Side-chain replacements in a minibinder against a Helicobacter MaoC-like dehydratase

A leucine in a glycine-rich loop stands out in the site on the target, a MaoC-like dehydratase from Helicobacter. The starting design, a 74-residue minibinder, surrounds it with side chains from both helices and from its second strand, which also pairs with a target strand. All structures and changes in binding described here come from computation, not experiment.

Target sequence: MCESGQITGGAVGLRHAYKFKDLRVGMCGGFSVVVTSEMLEKFNALSGDNSYLHANIDYMQAKGFKGVLFHGAALGMFYSRLVGKHLPGEYAMSLSYDLRFKKPVYVGDRLQVSGRIVHLNEAFQVASLKARIENINDEPFLVSTADILAKVLE

Starting binder sequence: NDDDKMVPSTVTYEVRDPDTGRAVEETIFFVMPRAAVRRMMKRLQEEIKEATDPAEKAAFESMYEQIREQYEAQ

Predicted structure:
């Protein structure tokens, strides 16, 4: 899997805008993000998914969890950012995400989101990406994977 | 060097953690052809030239310098 160094985010950022002809199999992109209580709260409100898993700390602690979980579906927001801002970038339109969830995510977790182009379909201008999200608080471990198809409009 | 050679780059910058209010370092990383990295550096030079906010300008300058050092070392 693609690896890179240390992590920082912000409002000012690099713009990645690749035309299909400039893509190559083996290209990688990614970023880190810290899951915040604000993100959890906003996703609860936006989605309406304030079920016990995501909103009832007493219930979750009784089940042996540290607290409520960040939504698996909310990780889709990070995969959306990966595709639209990093790889293939600004000219990309997501066609599909096949998401798998491996381990729970909590507020405070530092995540590394990455993807690699594994196939390019020239006839349709579609890039196939294998993507993953890892928890990097300490020794990295996998929390999610995604197989992504993205059309490149340029 | 070969313009098609895939080279890694890492850019770090600070964001404010809304829960704690502290500055936290975050990283963008990418692996792409050397020619693509050069195009990105040229774009950053334009951003620096056009920036009117000193903090924004300093942020672009930091990103540019981080990429340039890695590009020249490779």
């Amino acid at each position: 899997m693609c690896e890179s160094g240390q992590i920082t985010g912000g409002a000012v950022g690099l713009r990645h805008a690749y035309k299909f002809k400039d893509l190559r199999v083996g290209m990688c992109g990614g970023f880190s993000v810290v899951v915040t209580s604000e993100m959890l709260e906003k996703f609860n409100a936006l989605s309406g998914d304030n079920s016990y898993l995501h909103a009832n700390i007493d219930y979750m602690q009784a089940k042996g969890f540290k607290g409520v979980l960040f939504h698996g579906a909310a990780l889709g927001m990070f995969y959306s950012r990966l595709v639209g801002k990093h790889l293939p970038g600004e000219y990309a339109m997501s066609l599909s995400y096949d998401l798998r969830f491996k381990k729970p995510v909590y507020v405070g977790d530092r995540l590394q989101v990455s993807g690699r182009i594994v196939h390019l379909n020239e006839a349709f201008q579609v890039a196939s990406l294998k993507a993953r999200i890892e928890n990097i608080n300490d020794e990295p471990f996998l929390v999610s994977t995604a197989d992504i198809l993205a059309k490149v409009l340029e | 060097n070969d313009d098609d050679k895939m080279v890694p780059s890492t850019v770090t910058y600070e964001v404010r953690d809304p829960d704690t209010g502290r500055a936290v370092e975050e990283t963008i990383f990418f692996v792409m052809p050397r020619a693509a990295v050069r195009r990105m550096m040229k774009r950053l030079q334009e951003e620096i030239k056009e920036a009117t906010d000193p903090a924004e300008k300093a942020a672009f300058e930091s990103m540019y310098e981080q990429i340039r050092e890695q590009y020249e070392a490779q």

Each round modifies the baseline, the best design so far. Replacements are always in the binder and carry forward only where stated.

Round 1 combines E26Y in the second strand with I67F in the second helix. Binder E26 rests against target I7 and T8, and I67 against the loop leucine, target L14. For this variant, predicted affinity falls far below the baseline. No reliable pose emerges, so either ring could be responsible.

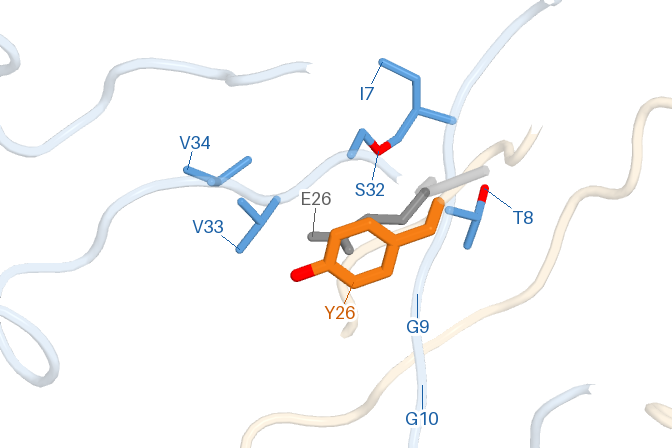
E26Y overlaid on the earlier pose, with the old side chain gray, the new one orange, and target residues including I7, T8 and S32 blue. Throughout, dashed lines are the polar contacts of just the one model drawn; some don't hold up in repeat predictions, and the text doesn't count them.

Round 2 makes E14H in the first strand and R43H in the first helix. Binder E14 has no steady contact, while R43 grazes target R15 and A17. With these replacements, the binder is expected to grip about as well as before. H14 brushes target G5, H43 makes no lasting contact, and a shifted pose removes the hydrogen bond from binder Y13 to target G10. The lost contacts appear to contribute little here.

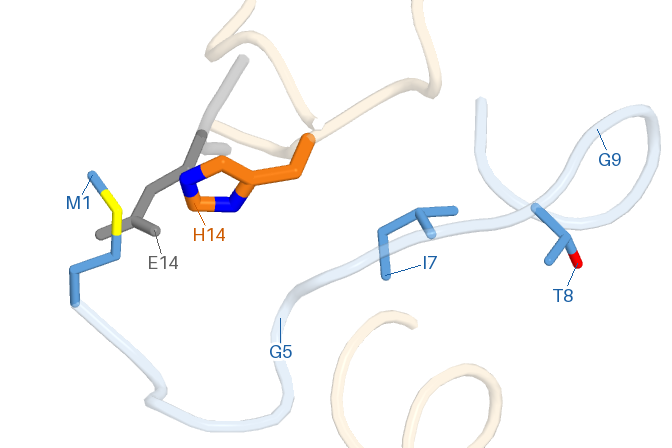
E14H with target G5, I7 and T8.

Round 3 pairs T10G in the first strand with E25I in the second. Binder T10 skims target S4 and G5, and the E25 backbone hydrogen-bonds to target R110. If the binder acquires both, the complex is predicted to be about as stable as before. I25 keeps the bond, presumably because it needs no particular side chain.

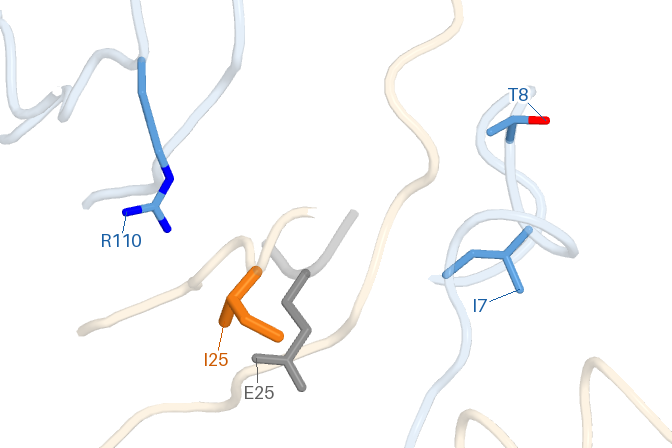
E25I with target I7, T8 and R110.

Round 4 introduces D4E in the N-terminal loop and F60Y in the second helix. Binder D4 just reaches target R24, and F60 lies against target V12. Predicted affinity rises, and the variant becomes the baseline. E4 forms a salt bridge with R24, plausibly through its extra methylene, while Y60 stays on V12 and binder M32 adds contact with target M27. Neither replacement can be credited alone.

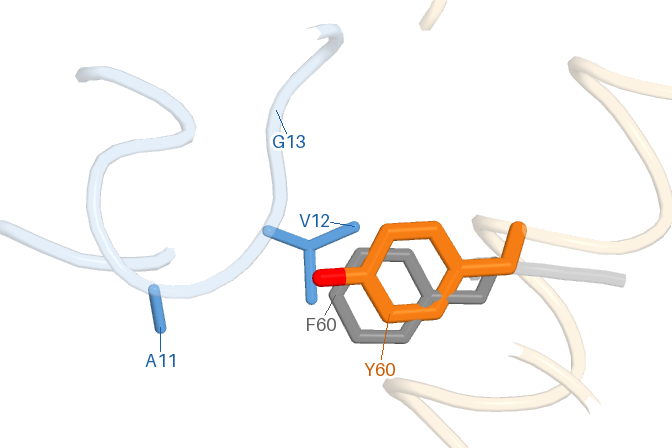
F60Y with target A11, V12 and G13.

Round 5 tests E14R with E56I in the second helix. Binder E14 lightly touches target Q6, and E56 sits against target V12. With this pair, the modelled grip weakens. R14 grazes target I7 and I56 remains on V12, so the contacts do not explain the loss.

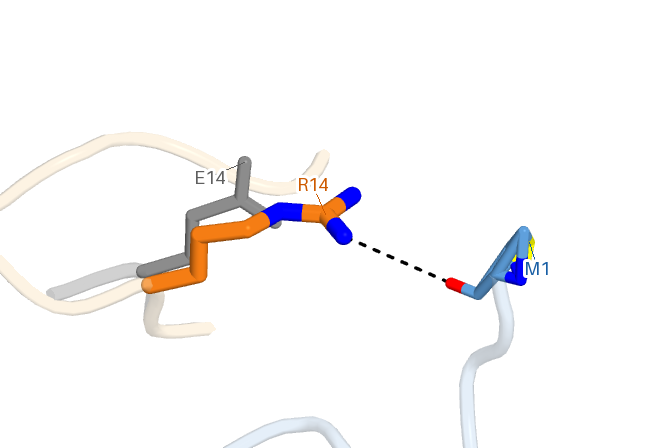
E14R with target M1.

Round 6 makes D17K in the first strand and A59L in the second helix. Binder D17 brushes target T36, and A59 rests on target V12. The complex is predicted to be less stable. The pose shifts, K17 has no steady partner, and L59 scarcely reaches V12. Binder P18 and D19 leave T36, and D19 approaches target E38, where repulsion between the acids may contribute.

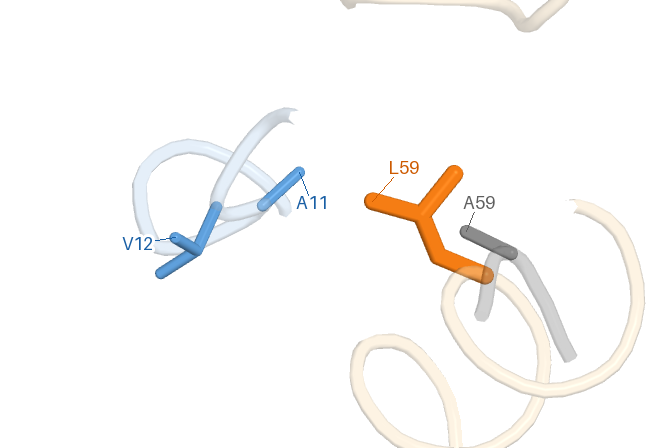
A59L with target A11 and V12.

Round 7 changes the second strand with E26K and V31F. Binder E26 makes glancing contacts that include target R81 and R110, while V31 lies against target C28 and pairs with its backbone. Computed affinity drops sharply, and the binder cannot be placed reliably. A lysine near arginines could be repelled, or the phenylalanine could crowd the paired strands.

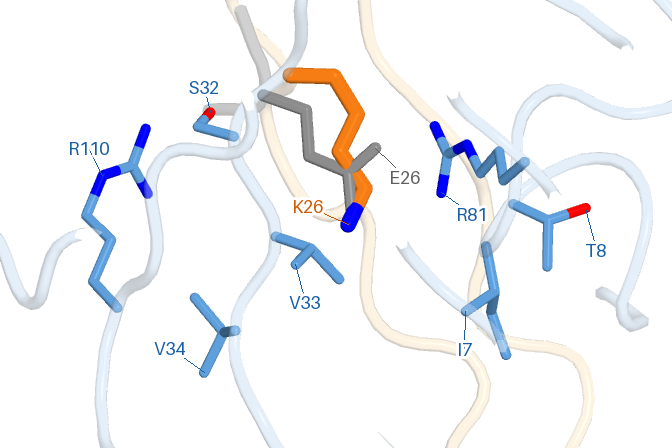
E26K overlaid on the earlier pose, with target S32, R81 and R110.

Round 8 combines R39S in the first helix with Y60A. Binder R39 forms a salt bridge with target D22, and Y60 covers target V12. With these replacements, the binder is predicted to hold the target less well. Neither short side chain keeps its contact, and in the shifted pose binder F29 loses packing against target G30, Q112 and S114. One or both helix contacts may therefore help seat the strand.

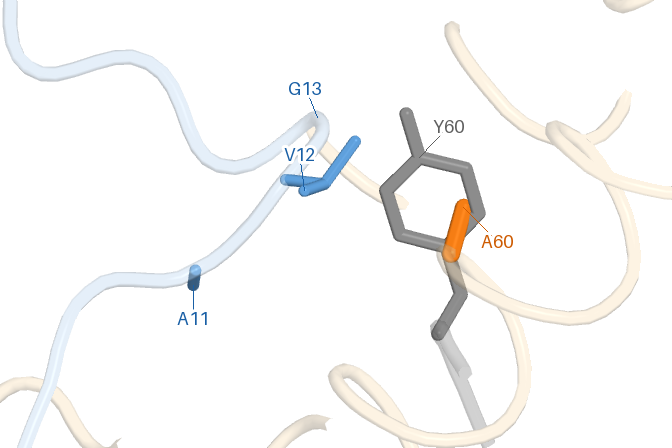
Y60A with target A11, V12 and G13.

Round 9 introduces I28V and M32A in the second strand. Binder I28 contacts target L14 and H86, and M32 contacts target Y18 and M27. The complex is expected to be more stable, and both replacements carry forward. V28 keeps H86, A32 only grazes its former partners, and binder Y13 gains target G13, while binder P18 and D19 leave target T36. Smaller side chains may let the strand settle, although the contacts give no clear explanation.

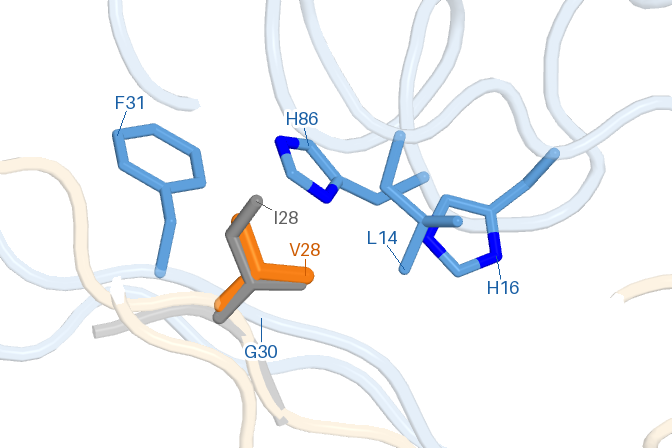
I28V with target L14, H16 and H86.

Round 10 pairs E26W with A59Q. In this baseline, binder E26 forms a salt bridge with target R81, and A59 skims target V12. Predicted affinity for the target falls steeply, with no dependable pose. Exchanging the acid for a bulky neutral ring is a likely cause, though Q59 may contribute.

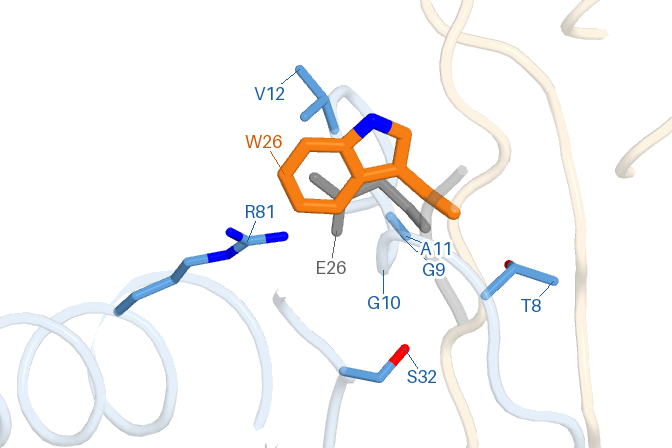
E26W with target T8, S32 and R81.

Round 11 makes M40L and E47D in the first helix and E56D in the second. Binder M40 rests against target H16 and Y18, E47 has no steady partner, and E56 touches target V12. With all three, the binder is predicted to grip better, giving a new baseline. L40 now meets target L14, as do binder Y13 and V28, while D47 forms a salt bridge with target R15 and D56 stays on V12. Fuller burial of the leucine and the new charge pair could each help.

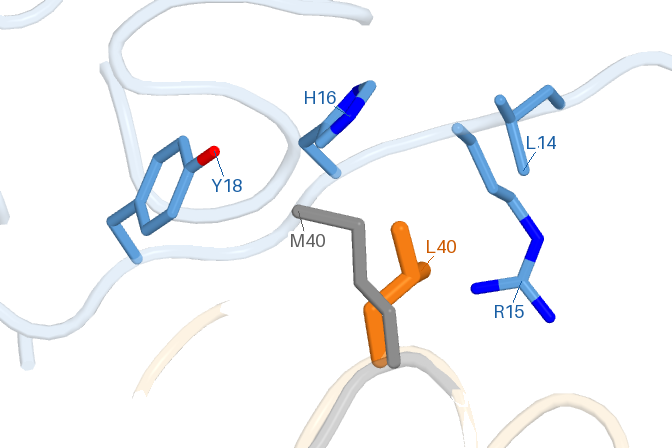
M40L with target L14, H16 and Y18.

Round 12 alters the first strand with M6A and Y13F. Binder M6 lies across target R24 and M27, while Y13 contacts target G13 and L14 and hydrogen-bonds to the L14 backbone. The modelled complex is less stable. A6 loses its contacts, and F13 keeps the packing but lacks the hydroxyl for the bond. Either loss may outweigh new packing of binder A32 and A36 against target Y18.

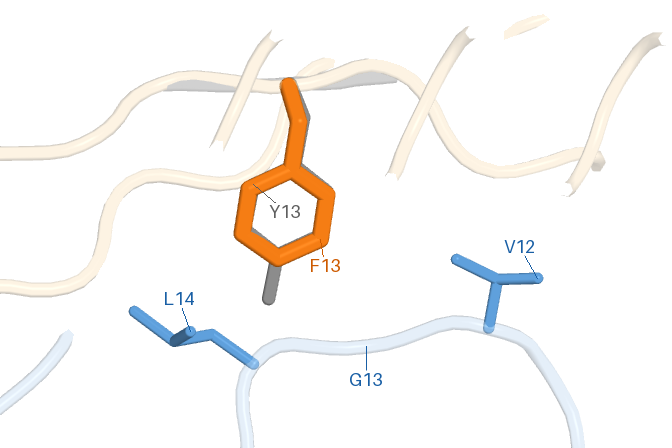
Y13F with target V12, G13 and L14.

Round 13 combines E26L with A32M. Binder E26 pairs with target R81, and A32 lightly touches target Y18 and M27. For this variant, computed affinity is far lower, and no reliable pose is found. Earlier baselines accommodate M32, which points to loss of the glutamate as the likelier cause.

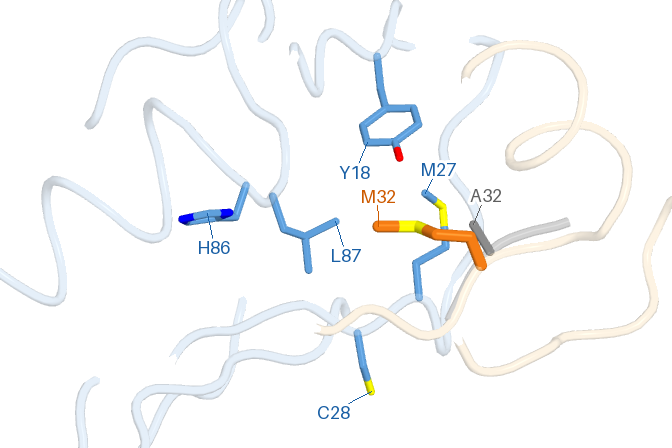
A32M with target Y18, M27 and H86.

Round 14 tests V15F in the first strand with A59Y. Binder V15 grazes target V12, and A59 sits against it. With both replacements, the expected grip is weaker. F15 meets V12 and Y59 meets target A11, but the pose shifts, separating binder D47, D56 and I67 from target R15, V12 and L14, respectively. The rings seem to make their contacts at the expense of the existing fit.

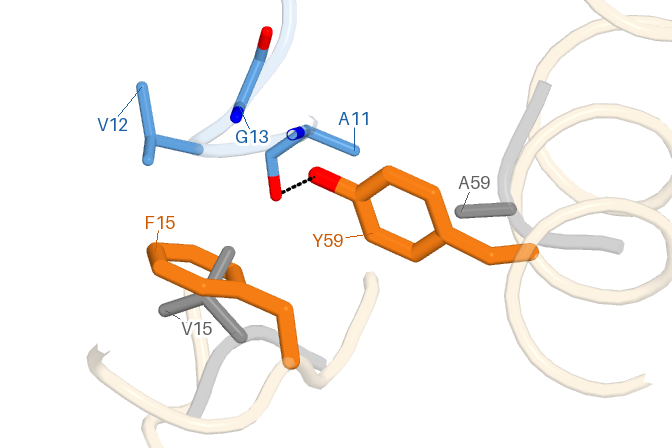
A59Y and V15F with target A11, V12 and G13.

Round 15 pairs Y13F with L44Q in the first helix. Binder Y13 and L44 both lie against target L14, and Y13 also bonds to its backbone and touches target G13. The complex is predicted to lose stability. F13 has no steady contact, and the polar Q44 only brushes L14. Both Y13F variants are consistent with a useful hydroxyl, but neither isolates it.

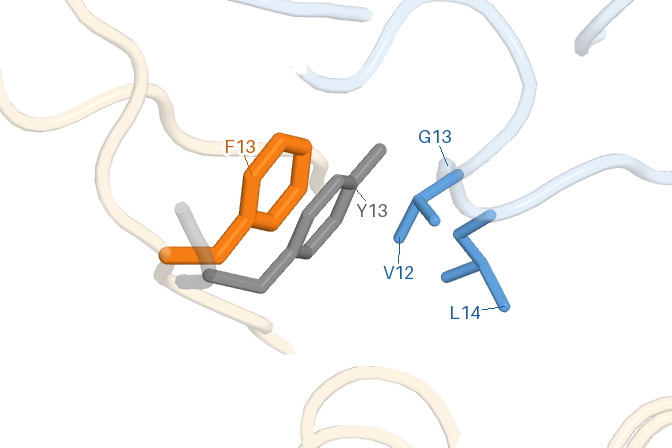
Y13F with target loop residues V12, G13 and L14.

Round 16 makes E4D with M63I in the second helix. Binder E4 forms a salt bridge with target R24, and M63 spans target V12, G13 and L14. Predicted affinity stays about level. D4 loses the bridge, I63 loses V12, and binder L44 leaves L14. New hydrogen bonds from binder R16 and D56 to the backbone of target G10 and A11 may compensate.

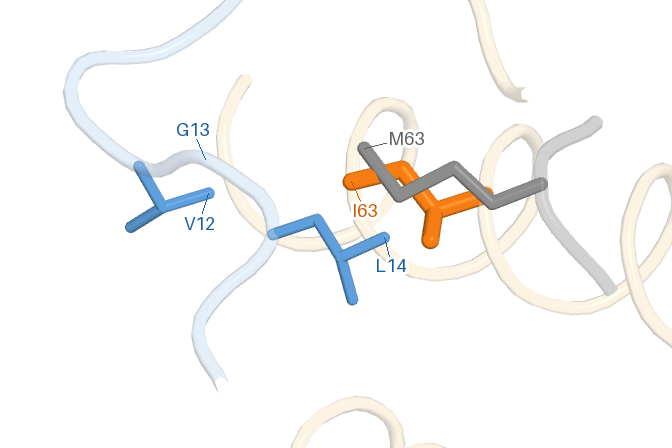
M63I with target V12, G13 and L14.

Round 17 introduces E26K and F29W in the second strand. Binder E26 pairs with target R81, while F29 lies over target G29, G30, F31, Q112 and S114. If the binder acquires both, the complex is predicted to be much less stable, and its pose is uncertain. Tryptophan may fit poorly, but every variant lacking E26 fares similarly, whether the substitute is aromatic, aliphatic or basic. This suggests a need for the acid near R81.

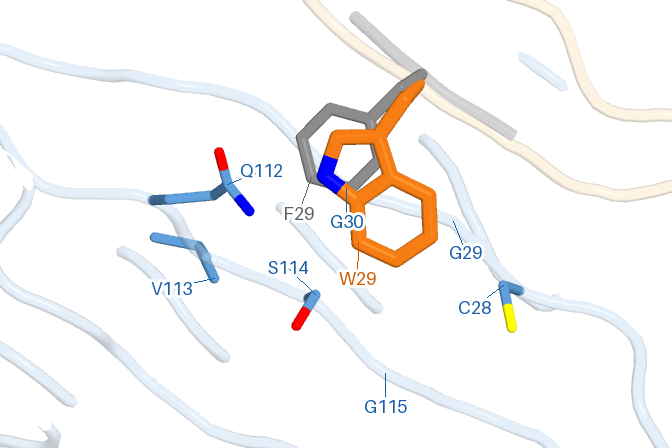
F29W overlaid on the earlier pose, with target G29, G30, Q112 and S114.

Round 18 makes A23V and V31T, also in the second strand. Binder A23 has no steady contact, and V31 rests on target C28 and pairs with its backbone. With these replacements, the modelled grip improves, and both are kept. V23 grazes target G9, and T31 retains the backbone pairing without the packing. Binder R16 and D56 gain hydrogen bonds to the backbone of target G10 and A11. These may help, as they now arrive without the losses seen in round 16.

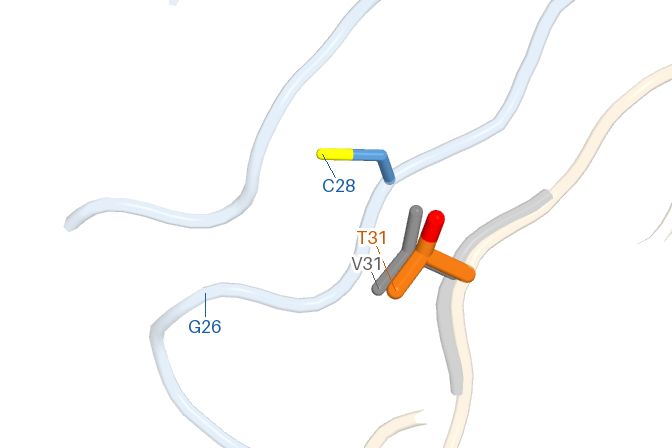
V31T with target G26 and C28.

Round 19 combines T20I, in the loop between the strands, with F29L. Binder T20 skims target E38, and F29 covers the patch around target G30. Predicted affinity falls relative to the baseline. I20 settles against E38, while L29 keeps only its packing and backbone bond with G30, and the bonds gained in round 18 disappear. Leucine probably covers this glycine-rich surface less well than a flat ring, though I20 may share responsibility.

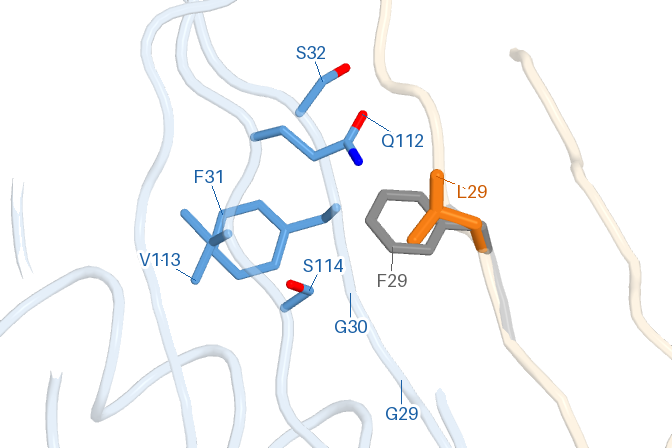
F29L with target G29, G30, F31, Q112 and S114.

The best design is the baseline from round 18, carrying D4E, A23V, I28V, V31T, M32A, M40L, E47D, E56D and F60Y. It is predicted to bind far better than the starting design, and its interface is modelled with confidence.

Final binder sequence: NDDEKMVPSTVTYEVRDPDTGRVVEETVFFTAPRAAVRRLMKRLQEDIKEATDPADKAAYESMYEQIREQYEAQ

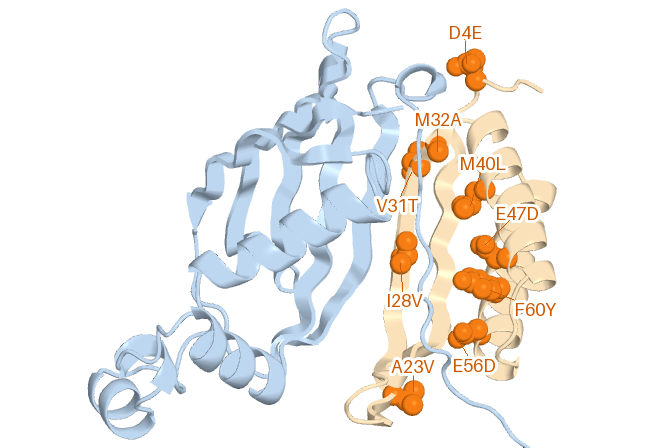
The final complex, with the target pale blue, the binder pale orange, and side chains that differ from the start as orange spheres.

The predictions favor a binder whose second strand pairs through positions 27, 29 and 31 with the backbone of target S32, G30 and C28. Because the replacements come in groups, the side-chain preferences are inferences. The best supported is glutamate at binder position 26, facing target R81. Phenylalanine appears to suit position 29 over the target glycines, with modest side chains at 28, 31 and 32.

Around target L14 and V12, the predictions favor a largely hydrophobic enclosure from binder V28, L40, L44, Y60, M63 and I67, with Y13, R16 and D56 hydrogen-bonding to the loop backbone. At the edge, binder M6 covers target R24 and M27, and binder R39 and E4 pair with target D22 and R24, although the E4 bridge appears replaceable. The predictions argue against removing the acid at binder position 26, adding bulk at 59, stripping the hydroxyl from Y13, or making the side chains that cover the target loop much smaller or more polar, as in Y60A and L44Q.